# Residue replacements in a 77-residue minibinder against a putative restriction endonuclease domain-containing protein from Bacteroidota

Target, a putative restriction endonuclease domain-containing protein (possibly one domain of it): MELPRINASEEVQAENIASYNHAKLVYRLGKSFSRYDTQYDILPELKFELSYGRAKPDIAICEPAEADWLRDVIRPTTPPLMAVQILSPRQALSDLTDKVLDVYFPSGTLVVWLVIPHFRQVTVMTPQGQTTLTTGIVRDDRTGIELDLAHIFA

Starting minibinder: DDEYENLEGVPEEELTPAQREVRDIPRTFRRAARLVMQIAGQEGIPAEEVVLILNPLYGVRAKLIKEVKARDEALNQ

The two are predicted to dock like this:
């Protein structure tokens, strides 16, 4: 019998461990985005092998593709159109913002929503700058995706 | 393997010179990227074009990190 081993290089990435609030937000974000199911694939917890590094958004929003149930894909290489990252309790904010600059933007994911639960806050990062909301509706003009903050932080 | 990963937060005295270099290269490049993005945002340059401006910078970053690792591995033989 062979037991799985924890790769030392992945232990810091694994410290993005879900908490109660993180898990609740993943569900509520998925539910909020399900209205876009005919336009996009909404993919929680998928790890990507992007050109400038690995990334695991809590929610990825991708161009739709037909699933091939006979041929699964681990760590797809196509960058998502949008990534949502939820700050977990054991994670520094700089871990997320560094990943945006080091991996997401250069790999072609041009909008990242950072959810900061402690402040009930969403920060939108693009290569042109960032915008922060604590109330109201966050909207991404490229995808047409909207998020009502009252719905995920109730 | 990856004695060169997860170096943020490691105390300075616990880092080898090569590990220090690998940690510091991305810090410098992030600073440069933020400056480019700030100027591009002020000038209204579309996000896709900002990435095209940044891409050569990230290529150099990757090459420098690879060279540090290769130099360090040669020294440890």
């Amino acid at each position: 019998m062979e037991l799985p081993r924890i790769n030392a290089s992945e232990e810091v990435q694994a410290e993005n461990i879900a908490s109660y609030n993180h898990a609740k937000l993943v569900y509520r974000l998925g539910k909020s985005f399900s209205r876009y199911d005919t336009q996009y694939d909404i993919l929680p917890e998928l790890k990507f092998e992007l050109s400038y590094g690995r990334a695991k958004p809590d929610i990825a929003i991708c161009e739709p593709a037909e699933a091939d149930w006979l041929r699964d894909v681990i760590r797809p290489t196509t960058p998502p159109l949008m990534a949502v990252q939820i700050l977990s309790p054991r994670q520094a904010l700089s871990d997320l913002t560094d990943k945006v600059l080091d991996v997401y933007f250069p790999s072609g994911t041009l909008v990242v929503w950072l959810v900061i639960p402690h402040f009930r806050q969403v920060t939108v990062m693009t290569p042109q700058g960032q915008t922060t909301l604590t109330t109201g509706i966050v909207r991404d003009d490229r995808t047409g995706i909207e998020l009502d903050l009252a719905h995920i932080f109730a | 393997d990856d004695e060169y990963e997860n170096l943020e937060g490691v105390p300075e005295e616990e880092l080898t010179p090569a590990q220090r270099e690998v940690r510091d290269i991305p810090r410098t490049f992030r600073r440069a990227a933020r400056l480019v993005m700030q100027i591009a945002g002020q000038e209204g340059i579309p996000a896709e074009e900002v990435v095209l401006i940044l891409n050569p910078l990230y290529g150099v970053r990757a090459k420098l990190i690879k060279e540090v690792k290769a130099r360090d591995e040669a020294l440890n033989q």

## The site and the starting interface

Structures and effects alike are computed from modelled interfaces; nothing here is measured by experiment, and whether any design binds is unknown.

The target site centers on a helical stretch carrying T97, D98, L101, D102, F105 and P106. Around it lie Y52, L110, P127, Q128 and R142. It therefore combines a nonpolar surface with two acids on one side and a base on another.

The binder meets it mainly with two helices. On helix 1, R30 forms salt bridges with target D98 and D102, R34 lies against L101, and M37 contacts L101, F105 and P127. On helix 2, E48 pairs with target R142, while A47, V50 and V51 cover P127, with V51 also reaching L110. Farther along, Y58 contacts Y52, L101 and P106, and R61 pairs with D102. In the loop between the helices, the backbone of I45 hydrogen-bonds to Q128.

Each round below tests replacements on the parent, the best design so far. The first parent is the starting design.

## Round 1: E5S + R30L + G44A + V51H

Two replacements fall on contact residues: R30, which pairs with target D98 and D102, and V51, which covers L110 and P127. G44 only grazes Q128, and E5 has no lasting contact.

Predicted binding is strongly reduced, and the parent stays. The model no longer places the binder reliably, so no new contacts can be read. A likely contributor is the loss of positive charge opposite two acids, though the four changes are not separated.

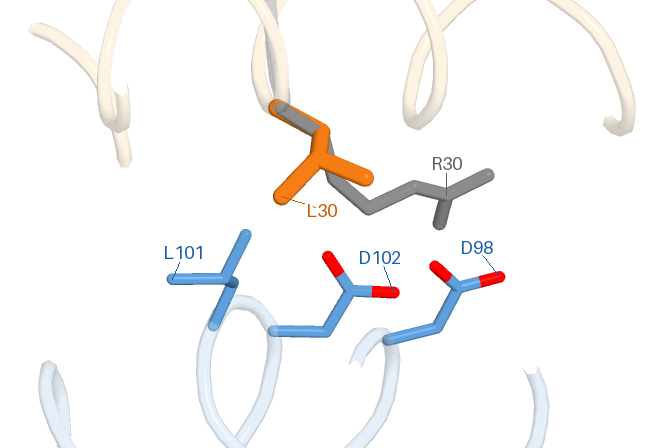
Close-up of R30L near target D98, L101 and D102, with the old side chain gray, the new one orange, target residues blue, and the variant laid onto the earlier design's pose. Only one of the repeated predictions is pictured each time, with dashes for its possible hydrogen bonds; a bond that most other predictions lack is treated as absent in the text.

## Round 2: N55M

N55 sits on helix 2 of the binder, at the edge of the contact area, where it lightly meets target Y52 and P106. Methionine replaces a polar side chain with a longer, nonpolar one.

Predicted binding is strongly reduced and the parent is kept. No dependable placement remains to show what M55 does. The slight contacts of N55 do not explain so large an effect.

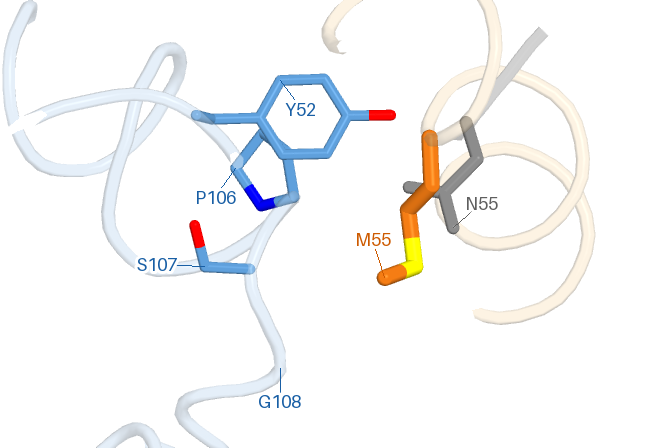
Close-up of N55M near target Y52, P106, S107 and G108.

## Round 3: E48Q

E48, on helix 2, lies against target L110 and forms a salt bridge with R142. Glutamine is nearly the same size but carries no charge.

This single replacement leaves predicted binding strongly reduced, so E48 remains in the parent. The modelled complex is too uncertain to give contacts for Q48. The probable reason is electrostatic: a neutral side chain cannot form the salt bridge with R142.

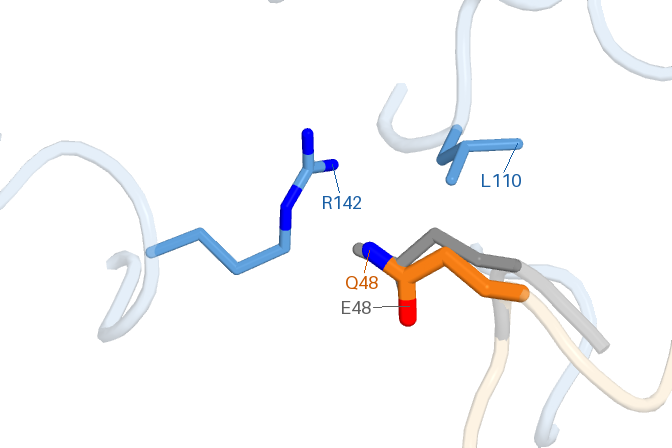
Close-up of E48Q near target L110 and R142.

## Round 4: N6F + P26Y + P46Q + R61K

R61 has the most to lose here: its side chain pairs with target D102 and also hydrogen-bonds to that residue's backbone. P26 and P46 lightly touch D102 and Q128, respectively, and N6 makes no lasting contact.

Predicted binding falls strongly; the parent is unchanged. The binder's position becomes unreliable in the model. Lysine keeps the positive charge at position 61, so charge loss there is not the explanation, and the contacts do not show which replacement is responsible.

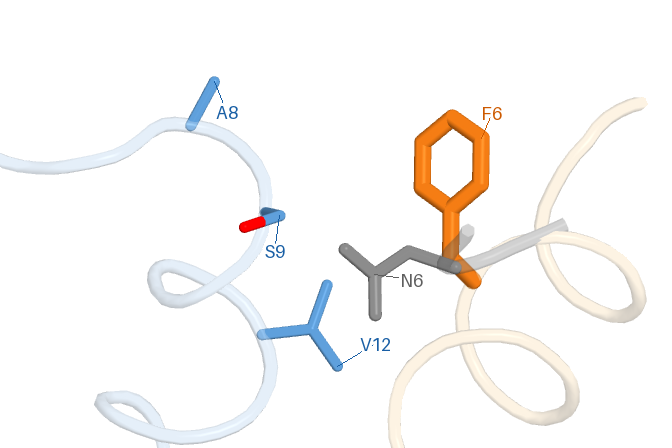
Close-up of N6F near target A8, S9 and V12, with the variant laid onto the earlier design's pose.

## Round 5: N6F + M37V

M37 lies in the middle of the nonpolar contact, touching target L101, F105 and P127 from helix 1. Valine is nonpolar too, but shorter. N6, in the N-terminal loop, again becomes phenylalanine.

Predicted binding is strongly reduced, and neither replacement is carried forward. Without a trustworthy placement, the new contacts remain unknown. The shorter valine may cover less of the three-residue surface, but N6F could also contribute.

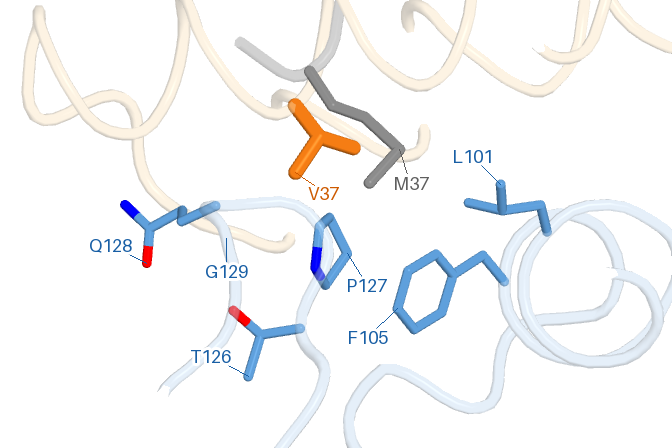
Close-up of M37V near target L101, F105, T126, P127, Q128 and G129.

## Round 6: R34L + P46T + V50M + R61H

R34 lies along target L101, V50 covers P127, and R61 pairs with D102. P46 only grazes Q128. The set removes one arginine outright and exchanges another for histidine.

The parent survives this round as well, with predicted binding strongly reduced for the variant. Its contacts cannot be read with confidence. Weaker positive charge near the target's acids is a plausible factor, but no single replacement can be blamed.

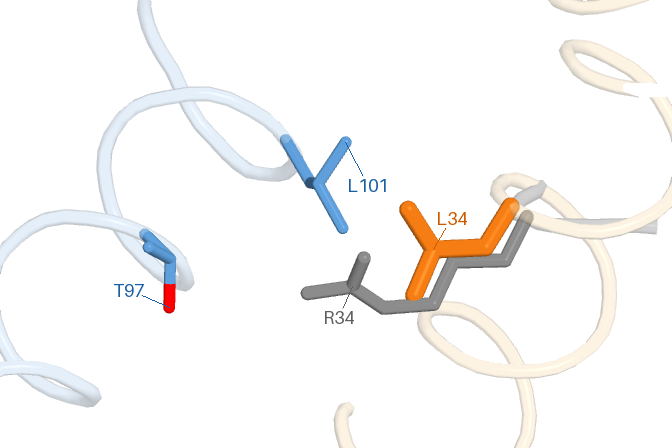
Close-up of R34L near target T97 and L101, with the variant laid onto the earlier design's pose.

## Round 7: E5D + P26R + I45V + Y58E

Y58 rests against target Y52, L101 and P106, and its side chain hydrogen-bonds to the backbone of L101. I45 uses its own backbone to bond Q128. P26 lightly touches D102, while E5 lacks a lasting contact.

Predicted binding is strongly reduced, and all four original residues stay. The model offers no reliable interface. Y58E puts a negative charge among nonpolar contacts and near D102, a likely penalty, although the test does not isolate it.

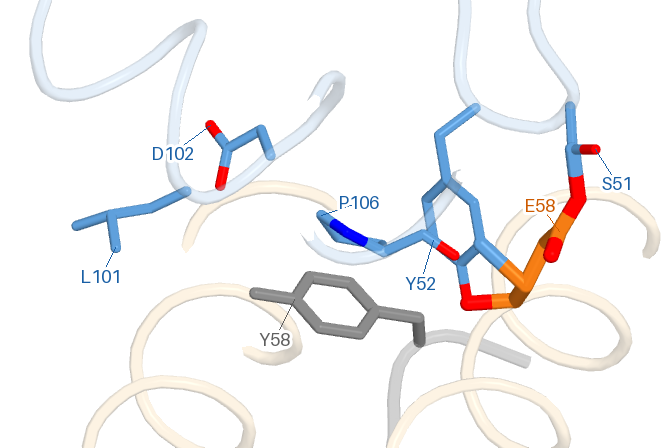
Close-up of Y58E near target S51, Y52, L101, D102 and P106.

## Round 8: M37Q

M37 is now tested alone. Its contacts in the parent are still target L101, F105 and P127, and glutamine offers similar length with a polar end.

Again predicted binding is strongly reduced, and M37 is retained. Q37 has no dependable modelled contacts. Polarity is the likely problem, since this part of the target presents mostly nonpolar surface.

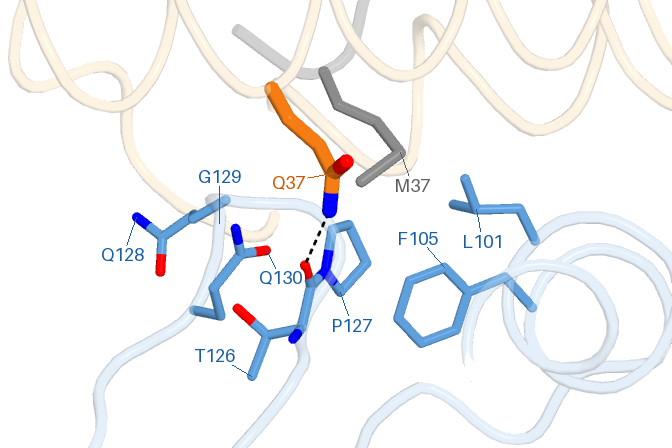
Close-up of M37Q near target L101, F105, T126, P127, Q128, G129 and Q130.

## Round 9: A47V

A47, at the start of helix 2, touches target P127. Valine adds a little nonpolar bulk without changing charge.

Predicted binding is improved, and A47V enters the parent. V47 reaches L110 and Q128 as well as P127. Elsewhere, N55 gains a backbone hydrogen bond to Y52 and a side-chain bond to the backbone of P106, while Y58 gains one to D102. E8 no longer sits near the like-charged D98, but R61 loses its bond to the backbone of D102. The added contact from the larger side chain may help.

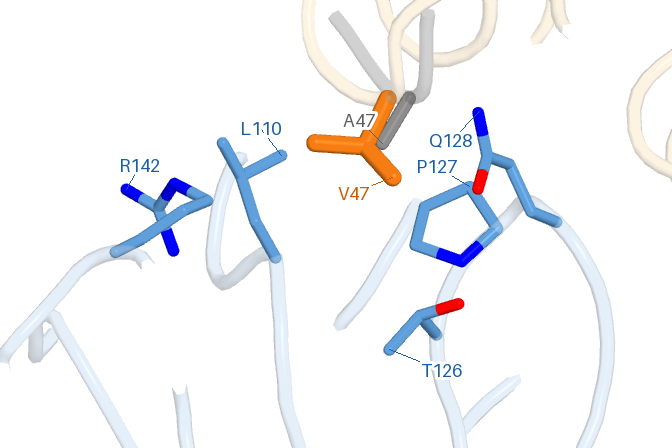
Close-up of A47V near target L110, T126, P127, Q128 and R142.

## Round 10: E14Q + V47A + N55K + Y58M

This set returns position 47 to alanine, giving up a side chain that touches target L110, P127 and Q128. N55 contacts Y52 and P106, and Y58 contacts Y52, L101, D102 and P106, with hydrogen bonds to D102 and the backbone of L101. E14 has no lasting contact.

Predicted binding is improved again, and all four replacements join the parent. The modelled pose shifts. A47 keeps P127 and Q128, K55 lies against Y52, and M58 holds Y52, D102 and P106 without the tyrosine's hydrogen bonds. V51 trades L110 for F105. Methionine's nonpolar side chain suits the surface at position 58, but the gain belongs to the set.

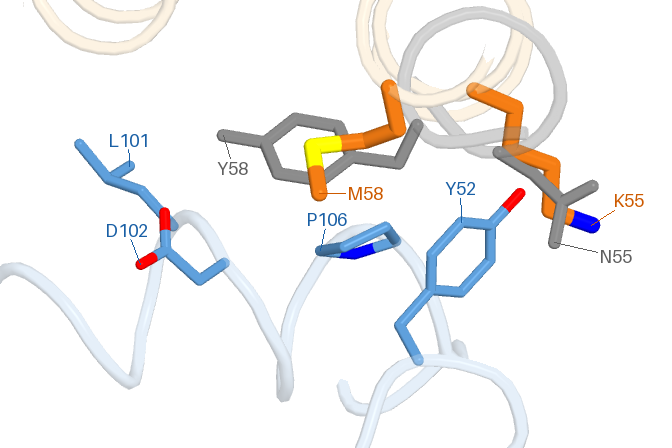
Close-up of N55K and Y58M near target Y52, L101, D102 and P106.

## Round 11: Q14E + V50T

V50 covers target P127 from helix 2, and threonine is similar in size but more polar. Q14, without a lasting contact, returns to glutamate.

Predicted binding is reduced, so the parent keeps Q14 and V50. T50 still touches P127. V51 regains L110 and K55 gains contacts with Y52 and P106, while M58 loses D102. The extra contacts do not rescue the variant; a polar group against proline may be unfavorable, but Q14E is not excluded.

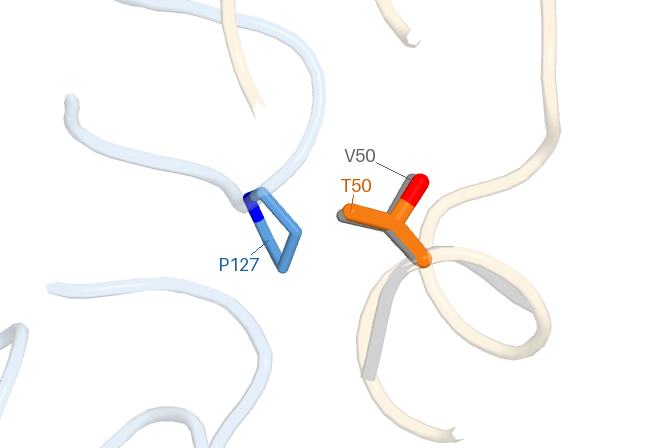
Close-up of V50T near target P127.

## Round 12: G9N + A62N

Neither G9, in the N-terminal loop, nor A62, late in helix 2, has a lasting target contact in the parent. Both become asparagine.

Predicted binding is improved, and both replacements are carried forward. N62 now lightly meets target Y52, while N9 still makes no lasting contact. V51 moves from F105 to L110, L54 reaches F105, and the backbone of K55 bonds to Y52; M58 loses D102. These indirect changes may contribute, but the separate roles of the asparagines are unresolved.

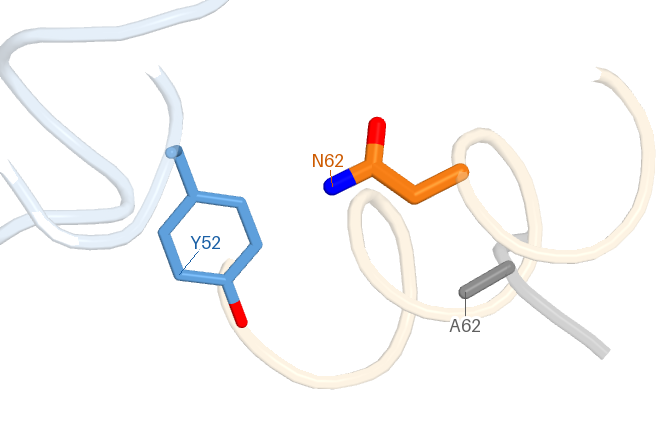
Close-up of A62N near target Y52.

## Round 13: E43K

E43 closes helix 1 and has no lasting contact with the target. Lysine reverses its charge.

Predicted binding is essentially unchanged, and the parent keeps E43. K43 also remains out of contact, though M58 loses its touch on target L101. The distance from the target plausibly explains why even a charge reversal matters little.

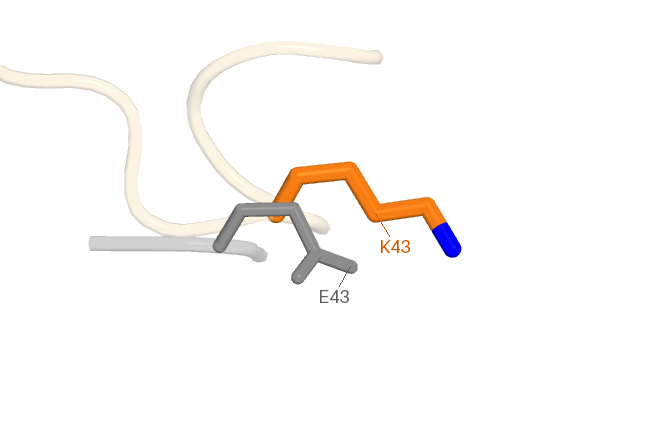
Close-up of E43K, with no target residue close enough to be drawn.

## Round 14: D1N + N6G

D1 does not contact the target, and N6 lightly touches target A8. The replacements remove a charge at the terminus and a side chain in the nearby loop.

There is no clear shift in predicted binding, and the parent is retained. G6 still grazes A8, while M58 again loses L101. The slight role of both positions fits the small effect.

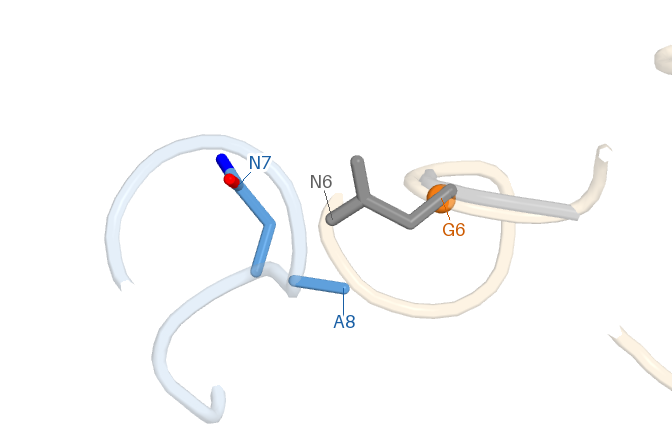
Close-up of N6G near target N7 and A8.

## Round 15: E3L + Q14F + R34K + M58V

M58 now contacts target Y52, L101 and P106, and R34 lies against L101. In the N-terminal loop, E3 lightly touches I6, and Q14 touches P4 and I6.

Predicted binding is strongly reduced, leaving the parent in place. L3 and F14 have no lasting contacts. K34 keeps L101, but V58 loses it, and the side-chain bonds from K55 to the backbone of P106 and from R61 to that of D102 disappear. Valine's shorter reach may matter, though the four effects cannot be separated.

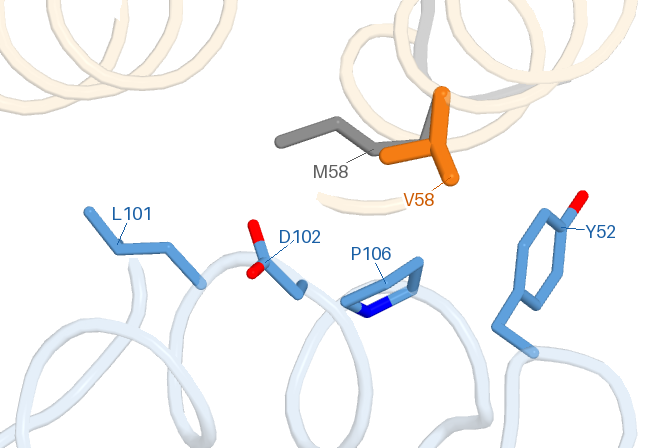
Close-up of M58V near target Y52, L101, D102 and P106.

## Round 16: M37Y

M37 still touches target L101, F105 and P127. Tyrosine replaces its flexible chain with a bulkier aromatic ring bearing a polar group.

Predicted binding is strongly reduced by this lone replacement, and M37 stays. The model finds no dependable arrangement for Y37. The different size and shape probably suit the surface poorly.

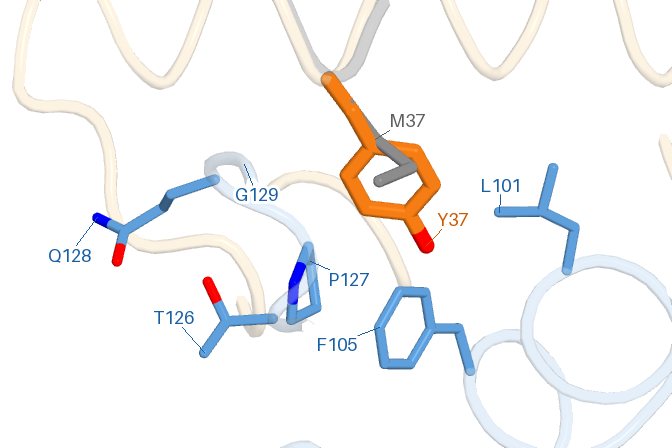
Close-up of M37Y near target L101, F105, T126, P127, Q128 and G129, with the variant laid onto the earlier design's pose.

## Round 17: N6G + P26A

N6 lightly touches target A8, while P26 has no lasting contact in this parent. Both replacements make the side chain smaller.

Predicted binding is about the same, so the parent is kept. G6 grazes A8 and V12, and A26 stays clear of the target. N9 gains a hydrogen bond to D95, but M58 loses L101. Both positions appear peripheral, in keeping with the small effect.

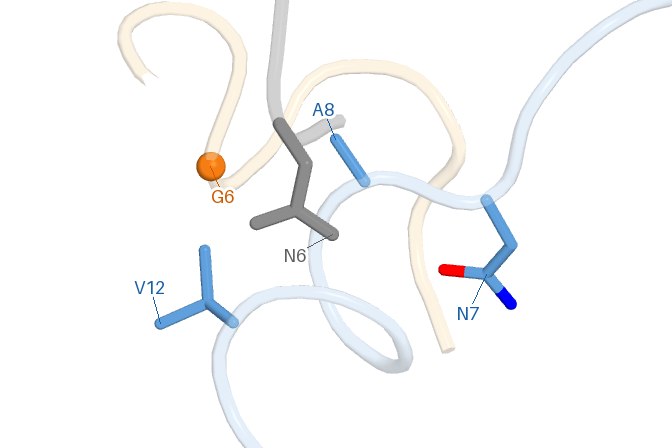
Close-up of N6G near target N7, A8 and V12.

## The final design

The best design is the parent set in round 12. It differs from the starting design by G9N, E14Q, N55K, Y58M and A62N, and its predicted binding is strongly improved over the start.

Final minibinder: DDEYENLENVPEEQLTPAQREVRDIPRTFRRAARLVMQIAGQEGIPAEEVVLILKPLMGVRNKLIKEVKARDEALNQ

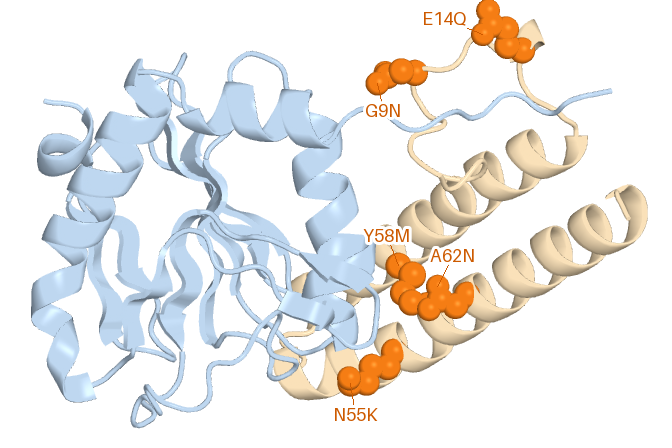
The whole final complex, with the target pale blue, the binder pale orange, and the side chains that differ from the start shown as orange spheres.

## What this target wants from a binder

The predictions favor a nonpolar center flanked by matched charges. Methionine at binder position 37 is the clearest requirement: glutamine and tyrosine each fail alone, and valine fails alongside N6F. It faces target L101, F105 and P127. Glutamate at 48 is similarly supported by a single replacement, since even neutral glutamine is costly opposite R142.

Arginines at 30, 34 and 61 suit the side of the site bearing D98 and D102. Changes to them occur only in strongly reduced sets, so their individual value is likely rather than shown. Keeping a positive charge is not a guarantee, as the sets with R61K and R34K illustrate.

Small nonpolar residues at 47, 50 and 51 fit the region around L110 and P127. Position 47 accepts alanine or valine in improved designs; polar replacements at 50 and 51 appear only in sets that lose predicted binding. At 58, methionine works within an improved set, while the sets with glutamate or valine do poorly. Lysine at 55 is likewise supported only in company, but methionine there is harmful by itself.

Away from the center, positions 1, 6, 26 and 43 tolerate some changes with little predicted effect. That freedom has limits: both sets containing N6F do badly, though neither isolates it. The best-supported course is to preserve M37 and E48, keep the arginines facing the acids, and avoid placing polar or negative groups against the nonpolar center.